Side-chain replacements in a nanobody against a MoaD family protein

Target, a MoaD family protein from unclassified Candidatus Bathyarchaeota: MGEKDTLRVKVRYFTTLRELAGRAEEELVIKEGSTLADLIEEVASKYGKEAREYLYHRGKLERAYQAVYFLINGKNSKVLSGLKTRLRDGDVVAIIPPIGGGELEHGASSSPGKTAL

Starting nanobody, numbered sequentially along its chain: QVKLEESGGGLVQAGGSLRLSCAASGRTSSIVIVGWFRQTPGKERELVAAINLIIGNTHYADSVKGRFTISRDNAKSTVYLQMNSLKPEDTAVYYCAAFTWESPEIYWGPGTQVTVSS

Every structure here was computed, and every verdict on binding comes from a prediction rather than a measurement.

1. With Ile33→Thr in CDR1 and Pro104→Asn and Ile106→Arg in CDR3, predicted binding fell. Thr33 still touched target Ile99 and Leu104, while Asn104 hydrogen-bonded to target Arg18 and Ala24, and Arg106 to the backbone of target Leu104. However, the pose shifted, and framework Leu47 lost target Glu105. The new polar bonds may not have repaid the cost of shedding water. The starting nanobody remained the working design.

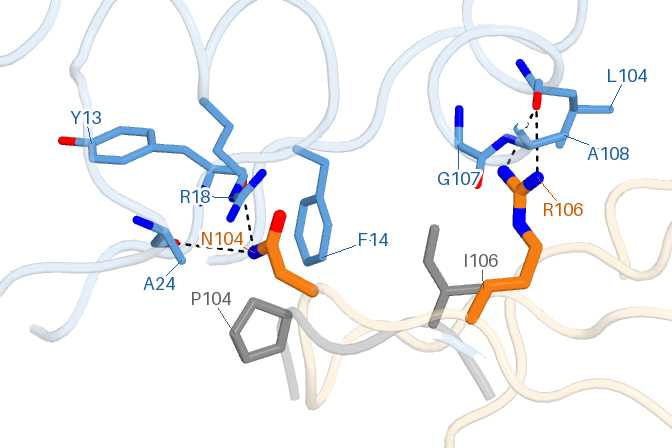
Pro104→Asn and Ile106→Arg near target Arg18, Ala24 and Leu104, with old side chains gray, new ones orange and target residues blue. These views use one predicted model apiece and draw its polar contacts as dashes; only those that persist from model to model count as bonds in the text.

2. Given Asn52→Lys in CDR2 and Glu102→Asp in CDR3, modelled binding dropped. Asn52 had only grazed target Tyr69 and Ile99, whereas lysine lay against both and hydrogen-bonded to the backbone of target Ala67. Asp102 kept the backbone bond to target Arg12. Binder Asn57 lost target Ile99, but contacts grew overall and did not explain the drop, though a lysine may be costly to bury here.

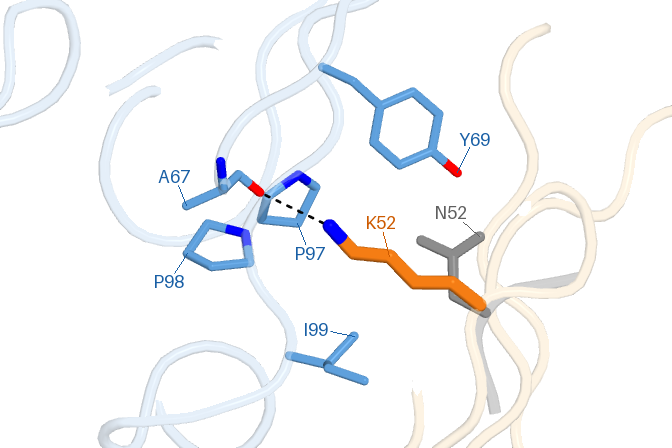
Asn52→Lys with target Ala67, Tyr69 and Ile99.

3. For Trp101→Gln and Ile106→Asn, both in CDR3, the prediction was a large loss of affinity, and no reliable complex emerged. Trp101 had covered target Leu71, Asn73, Gly74 and Val92, with a backbone bond to target Arg12, while Ile106 had rested on target Gly107. Small amides probably could not replace so much nonpolar surface.

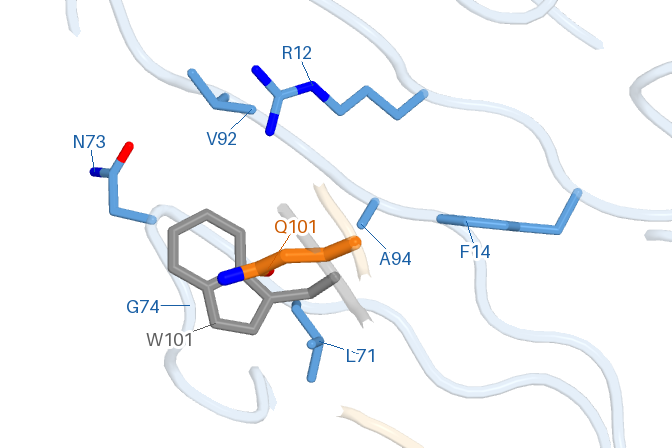
Trp101→Gln with target Arg12, Leu71, Gly74 and Val92.

4. The candidate bearing Ile33→Leu and Pro104→Ile was predicted to bind far less well than the working design and could not be placed with confidence. Ile33 had met target Ile99 and Leu104, and Pro104 had sat by target Ala24 and Glu25, its backbone bonded to target Arg18. Both replacements were hydrophobic, so shape or loop conformation may have been at fault.

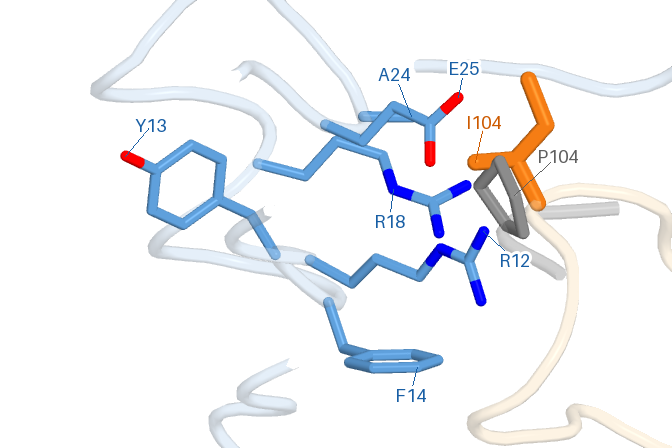
Pro104→Ile with target Arg18, Ala24 and Glu25.

5. Ile54→Phe in CDR2, with Glu102→Asp and Ser103→Glu in CDR3, made what was probably a much worse binder, by prediction. Ile54 had fitted against target Tyr69 and Asn76, Glu102 had bonded to target Arg12 through its backbone, and Ser103 had made only glancing contact. The larger ring may have crowded its site, but no trustworthy pose was available to show it.

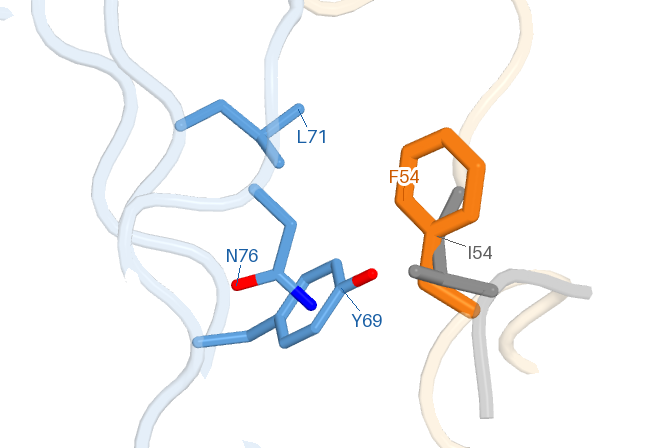
Ile54→Phe with target Tyr69, Leu71 and Asn76.

6. With Phe99→Val and Pro104→Met in CDR3, predicted binding fell steeply and the binder's placement became uncertain. Phe99 had leaned on target Leu104, which a short valine might not reach. Methionine meanwhile put a long, flexible chain where a compact ring had sat beside target Ala24. Either could have been responsible.

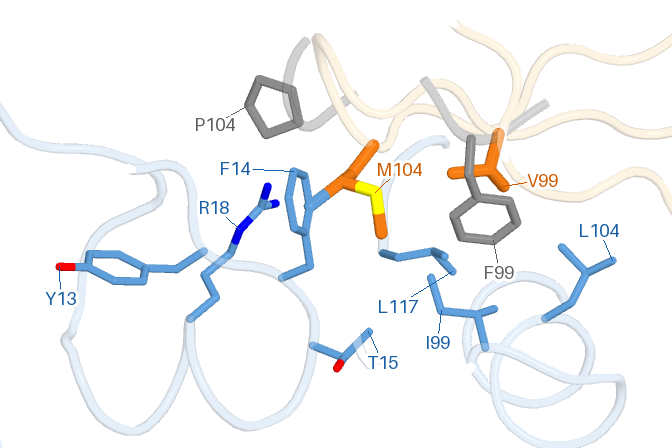
Pro104→Met and Phe99→Val with target Phe14, Arg18 and Leu104.

7. Given His59→Asp in CDR2 and Glu105→Pro in CDR3, computed binding dropped sharply, leaving no dependable pose. His59 had lain against target Ile99 and Gly100, which offer an acid no countercharge. Binder Glu105 had no stable partner, but proline restricts the backbone and could have distorted the loop.

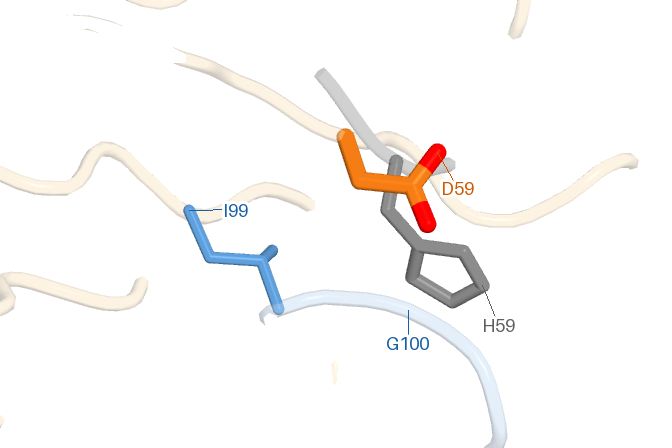
His59→Asp with target Ile99 and Gly100.

8. For Phe99→Ile and Trp101→Leu, the predicted outcome was a large loss of affinity, without a credible complex. The aromatic rings had engaged target Leu104 and the patch around target Leu71 and Val92, respectively. Both replacements were still nonpolar, which suggested that size and shape mattered beyond hydrophobicity.

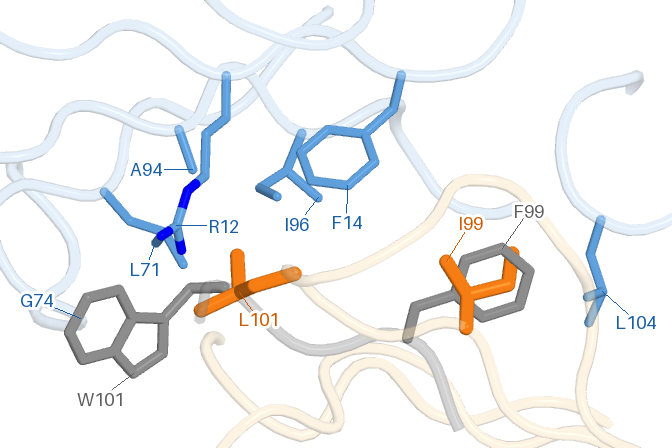
Trp101→Leu and Phe99→Ile with target Leu71, Ala94 and Leu104.

9. The candidate bearing Ser103→Arg, Pro104→Phe and Ile106→Thr in CDR3 greatly underperformed the working design in prediction, and its pose was unresolved. Arginine brought positive charge near target Arg12, phenylalanine added bulk near target Arg18, and threonine reduced the nonpolar surface facing target Gly107. Any of these might have done harm.

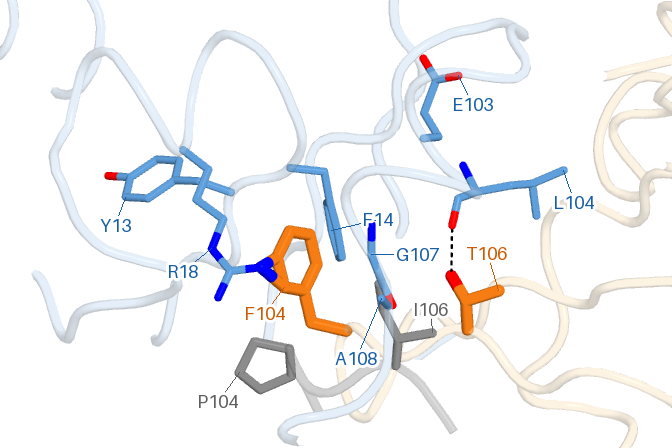
Pro104→Phe and Ile106→Thr with target Arg18, Leu104 and Gly107.

10. Asn52→Ala and Phe99→Leu gave what was expected to be a better binder. Ala52 settled against target Ile99, which asparagine had only brushed, and binder Leu99 traded target Leu104 for Phe14 and Pro97. Binder Ile54 also reached target Leu71, although Glu102 lost its backbone bond to target Arg12. Smaller nonpolar side chains may have allowed a closer fit, and leucine, unlike the valine and isoleucine tried earlier, does not branch next to the backbone. This became the working design.

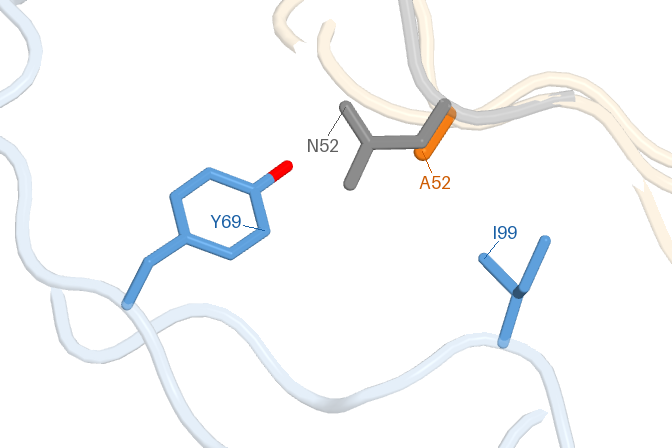
Asn52→Ala with target Tyr69 and Ile99.

11. With Pro104→Ala and Ile106→Phe in place, predicted binding rose. Ala104 stayed against target Arg18 and Ala24, though without proline's backbone bond to Arg18 in this model. Phe106 kept isoleucine's contacts with target Gly107 and Ala108 and added target Leu104. These small helix residues plausibly left room for a flat ring. Both replacements were carried forward.

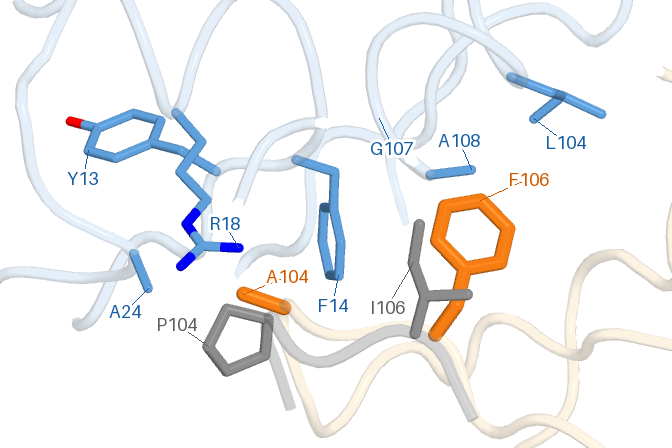
Pro104→Ala and Ile106→Phe with target Arg18, Leu104, Gly107 and Ala108.

12. Given Ile55→Asp in CDR2 and Thr100→Ser and Glu102→Arg in CDR3, modelled binding improved. Ile55 had simply rested against target Tyr69, whereas aspartate also hydrogen-bonded to it, as suits a carboxylate beside a tyrosine hydroxyl. Binder Ala52 gained contact with the same tyrosine. Positions 100 and 102 only skimmed target Phe14 and Arg12, before and after. The new bond was the most visible explanation, though not tested alone, and all three replacements entered the working design.

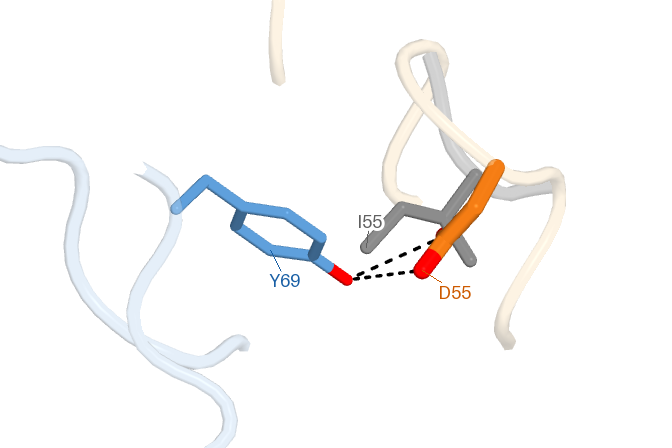
Ile55→Asp with target Tyr69.

13. For Ile33→Phe and Trp101→Gln, a large loss of affinity was predicted, and the binder found no convincing position. In the working design, Ile33 nestled among target Ile96, Ile99 and Leu104, and Trp101 had extended its coverage to target Ala94. Phenylalanine may have fitted the first site poorly, while glutamine probably left the second underfilled.

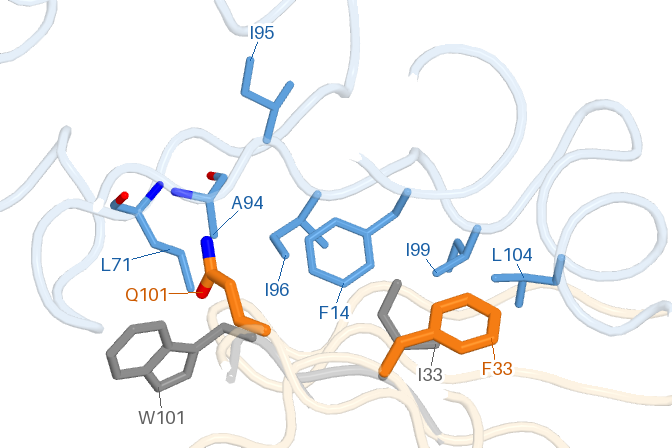
Trp101→Gln and Ile33→Phe, laid onto the earlier design's pose, with target Leu71, Ala94, Ile96 and Ile99.

14. The candidate bearing Ile54→Thr, Asp55→Ser and Ala104→Leu fell far short of the working design in predicted binding. Thr54 hydrogen-bonded to target Tyr69 but gave up isoleucine's packing with Tyr69, Leu71 and Asn76, and Ser55 made no lasting contact. Binder Leu104 kept the backbone bond to target Arg18 that alanine showed in the working design, and reached target Ala24 and Glu25. Backbone bonds to target Arg12 returned, but Trp101 lost target Ala94 and Phe106 lost target Leu104. The eroded packing probably outweighed the gains.

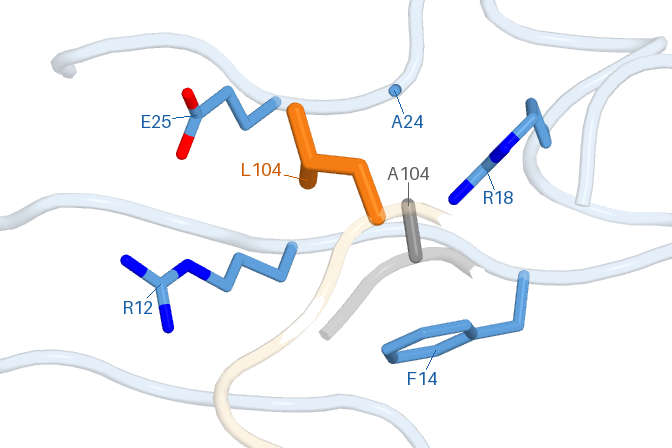
Ala104→Leu with target Arg18, Ala24 and Glu25.

15. Ala52→Ser, Ser103→Asp and Glu105→Arg were, by prediction, probably a neutral change. Ser52 gained a hydrogen bond to target Tyr69 but let go of target Ile99, possibly an even trade. Asp103 lost serine's faint contact with target Phe14, Arg105 touched target Ala116 instead of grazing Arg18, and Arg102 made a backbone bond to target Arg12. The working design was kept.

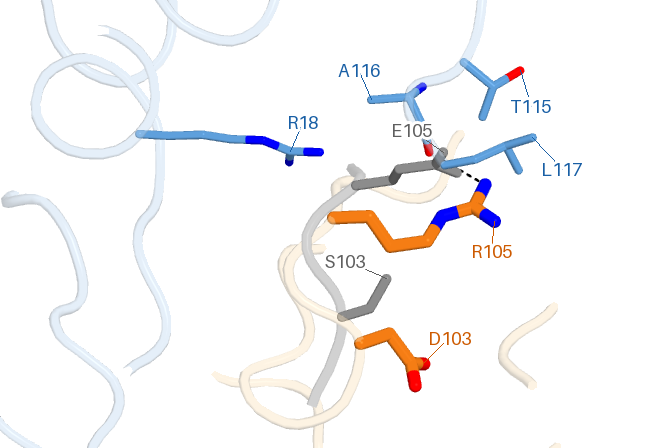
Glu105→Arg and Ser103→Asp with target Arg18 and Ala116.

16. With Ile33→Met and His59→Leu in place, predicted binding fell. Met33 held target Ile99 and Leu104 but lost Ile96, and Leu59 held target Ile99 but lost Gly100. Each replacement was nonpolar yet apparently matched the surface less completely than the original.

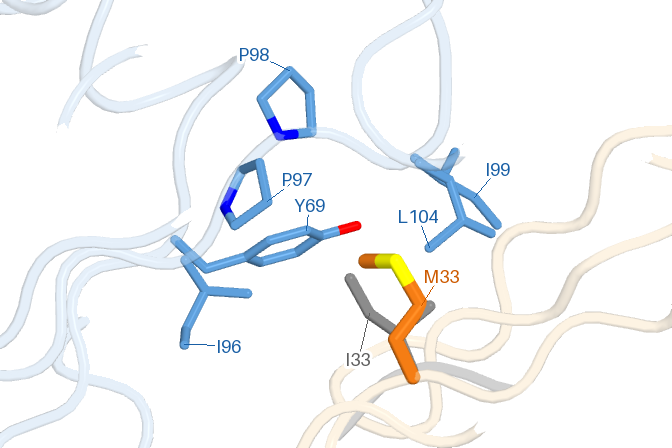
Ile33→Met with target Ile96, Ile99 and Leu104.

17. Given Glu105→Tyr and Phe106→Val, computed binding dropped. Tyr105 found no steady partner, where glutamate had just brushed target Arg18. Val106 lost the ring's contacts with target Leu104, Gly107 and Ala108 and merely grazed target Lys114. Trp101 gained a backbone bond to target Arg12 but lost Ala94. Uncovering the target helix was the likeliest cause.

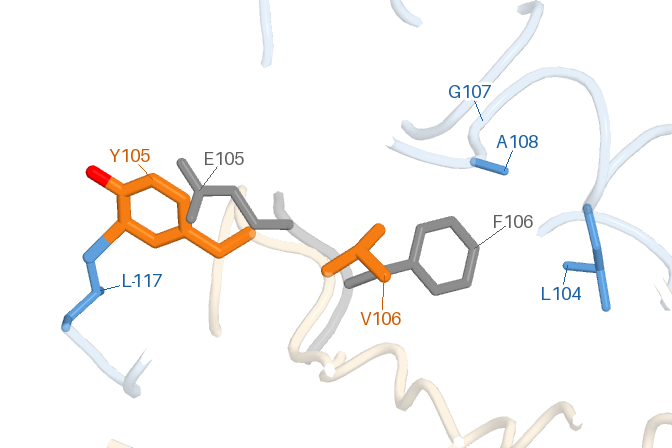
Phe106→Val and Glu105→Tyr with target Leu104, Gly107 and Ala108.

18. For Asp55→Asn and Ala104→Tyr, the prediction was a loss of affinity. Asn55 preserved the contact and hydrogen bond with target Tyr69, though a neutral amide may bond more weakly. Tyr104 kept the backbone bond to target Arg18, reached target Ala24 and hydrogen-bonded to Glu25. Trp101 again bonded to target Arg12 but slipped off Val92, hinting that bulk at position 104 had displaced the loop.

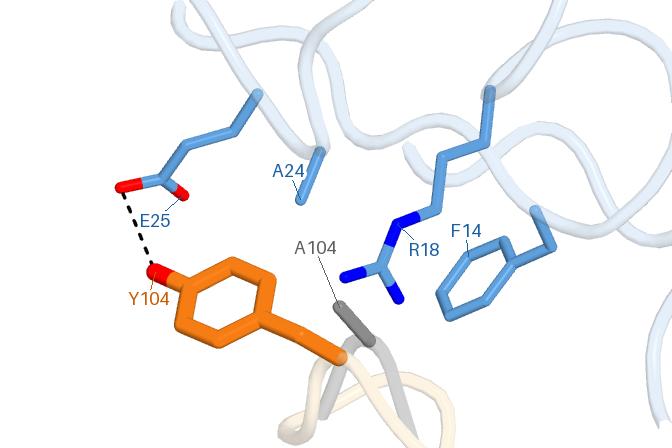
Ala104→Tyr with target Arg18, Ala24 and Glu25.

19. The candidate bearing Ile33→Asp, Ile54→Pro and Leu99→Ile greatly underperformed the working design in predicted binding. Asp33 left target Ile96 and Leu104 and hydrogen-bonded to target Tyr69 and the Ile99 backbone. Pro54 lost all of isoleucine's contacts, and binder Ile99 moved from target Phe14 and Pro97 to target Ile96 and Ile99. The whole pose shifted, pulling framework Phe37 off target Leu104 and Ala108. A charge in the hydrophobic centre may have driven this rearrangement.

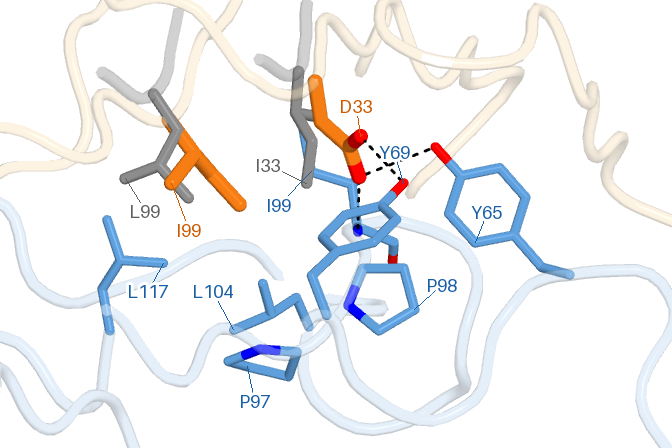
Ile33→Asp and Leu99→Ile with target Tyr69, Pro97, Ile99 and Leu104.

The best design overall was candidate 12, which carried Asn52→Ala, Ile55→Asp, Phe99→Leu, Thr100→Ser, Glu102→Arg, Pro104→Ala and Ile106→Phe. It had a confidently modelled interface and was predicted to bind far better than the starting nanobody.

Final sequence: QVKLEESGGGLVQAGGSLRLSCAASGRTSSIVIVGWFRQTPGKERELVAAIALIDGNTHYADSVKGRFTISRDNAKSTVYLQMNSLKPEDTAVYYCAALSWRSAEFYWGPGTQVTVSS

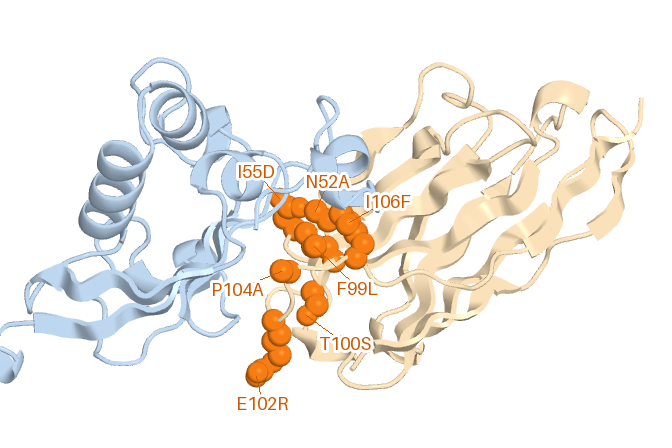
The final complex, with the target pale blue, the binder pale orange and side chains that differ from the start as orange spheres.

The predictions favored a closely fitted, largely nonpolar interface, although replacements always came in groups, so each preference is an inference. Binder Trp101 supplied a broad ring over target Leu71, Val92 and Ala94, and Ile33 fitted among target Ile96, Ile99 and Leu104. Every candidate that altered either fared worse. Leucine at binder position 99 suited target Phe14 and Pro97, and an aromatic ring at 106 suited the target helix at Leu104, Gly107 and Ala108, which framework Phe37, Leu47 and Trp108 also contacted.

Around target Tyr69 and Ile99, the models favored a small residue at binder position 52, isoleucine at 54, hydrogen-bonding aspartate at 55 and histidine at 59. Alanine did best at binder position 104, where the backbone could bond to target Arg18. Positions 100, 102, 103 and 105 contributed little side-chain contact. The predictions argued against bulk at 52 or 104, valine or isoleucine at 99, polar residues at 33, 101 or 106, and extra hydrogen bonds gained at the expense of nonpolar packing.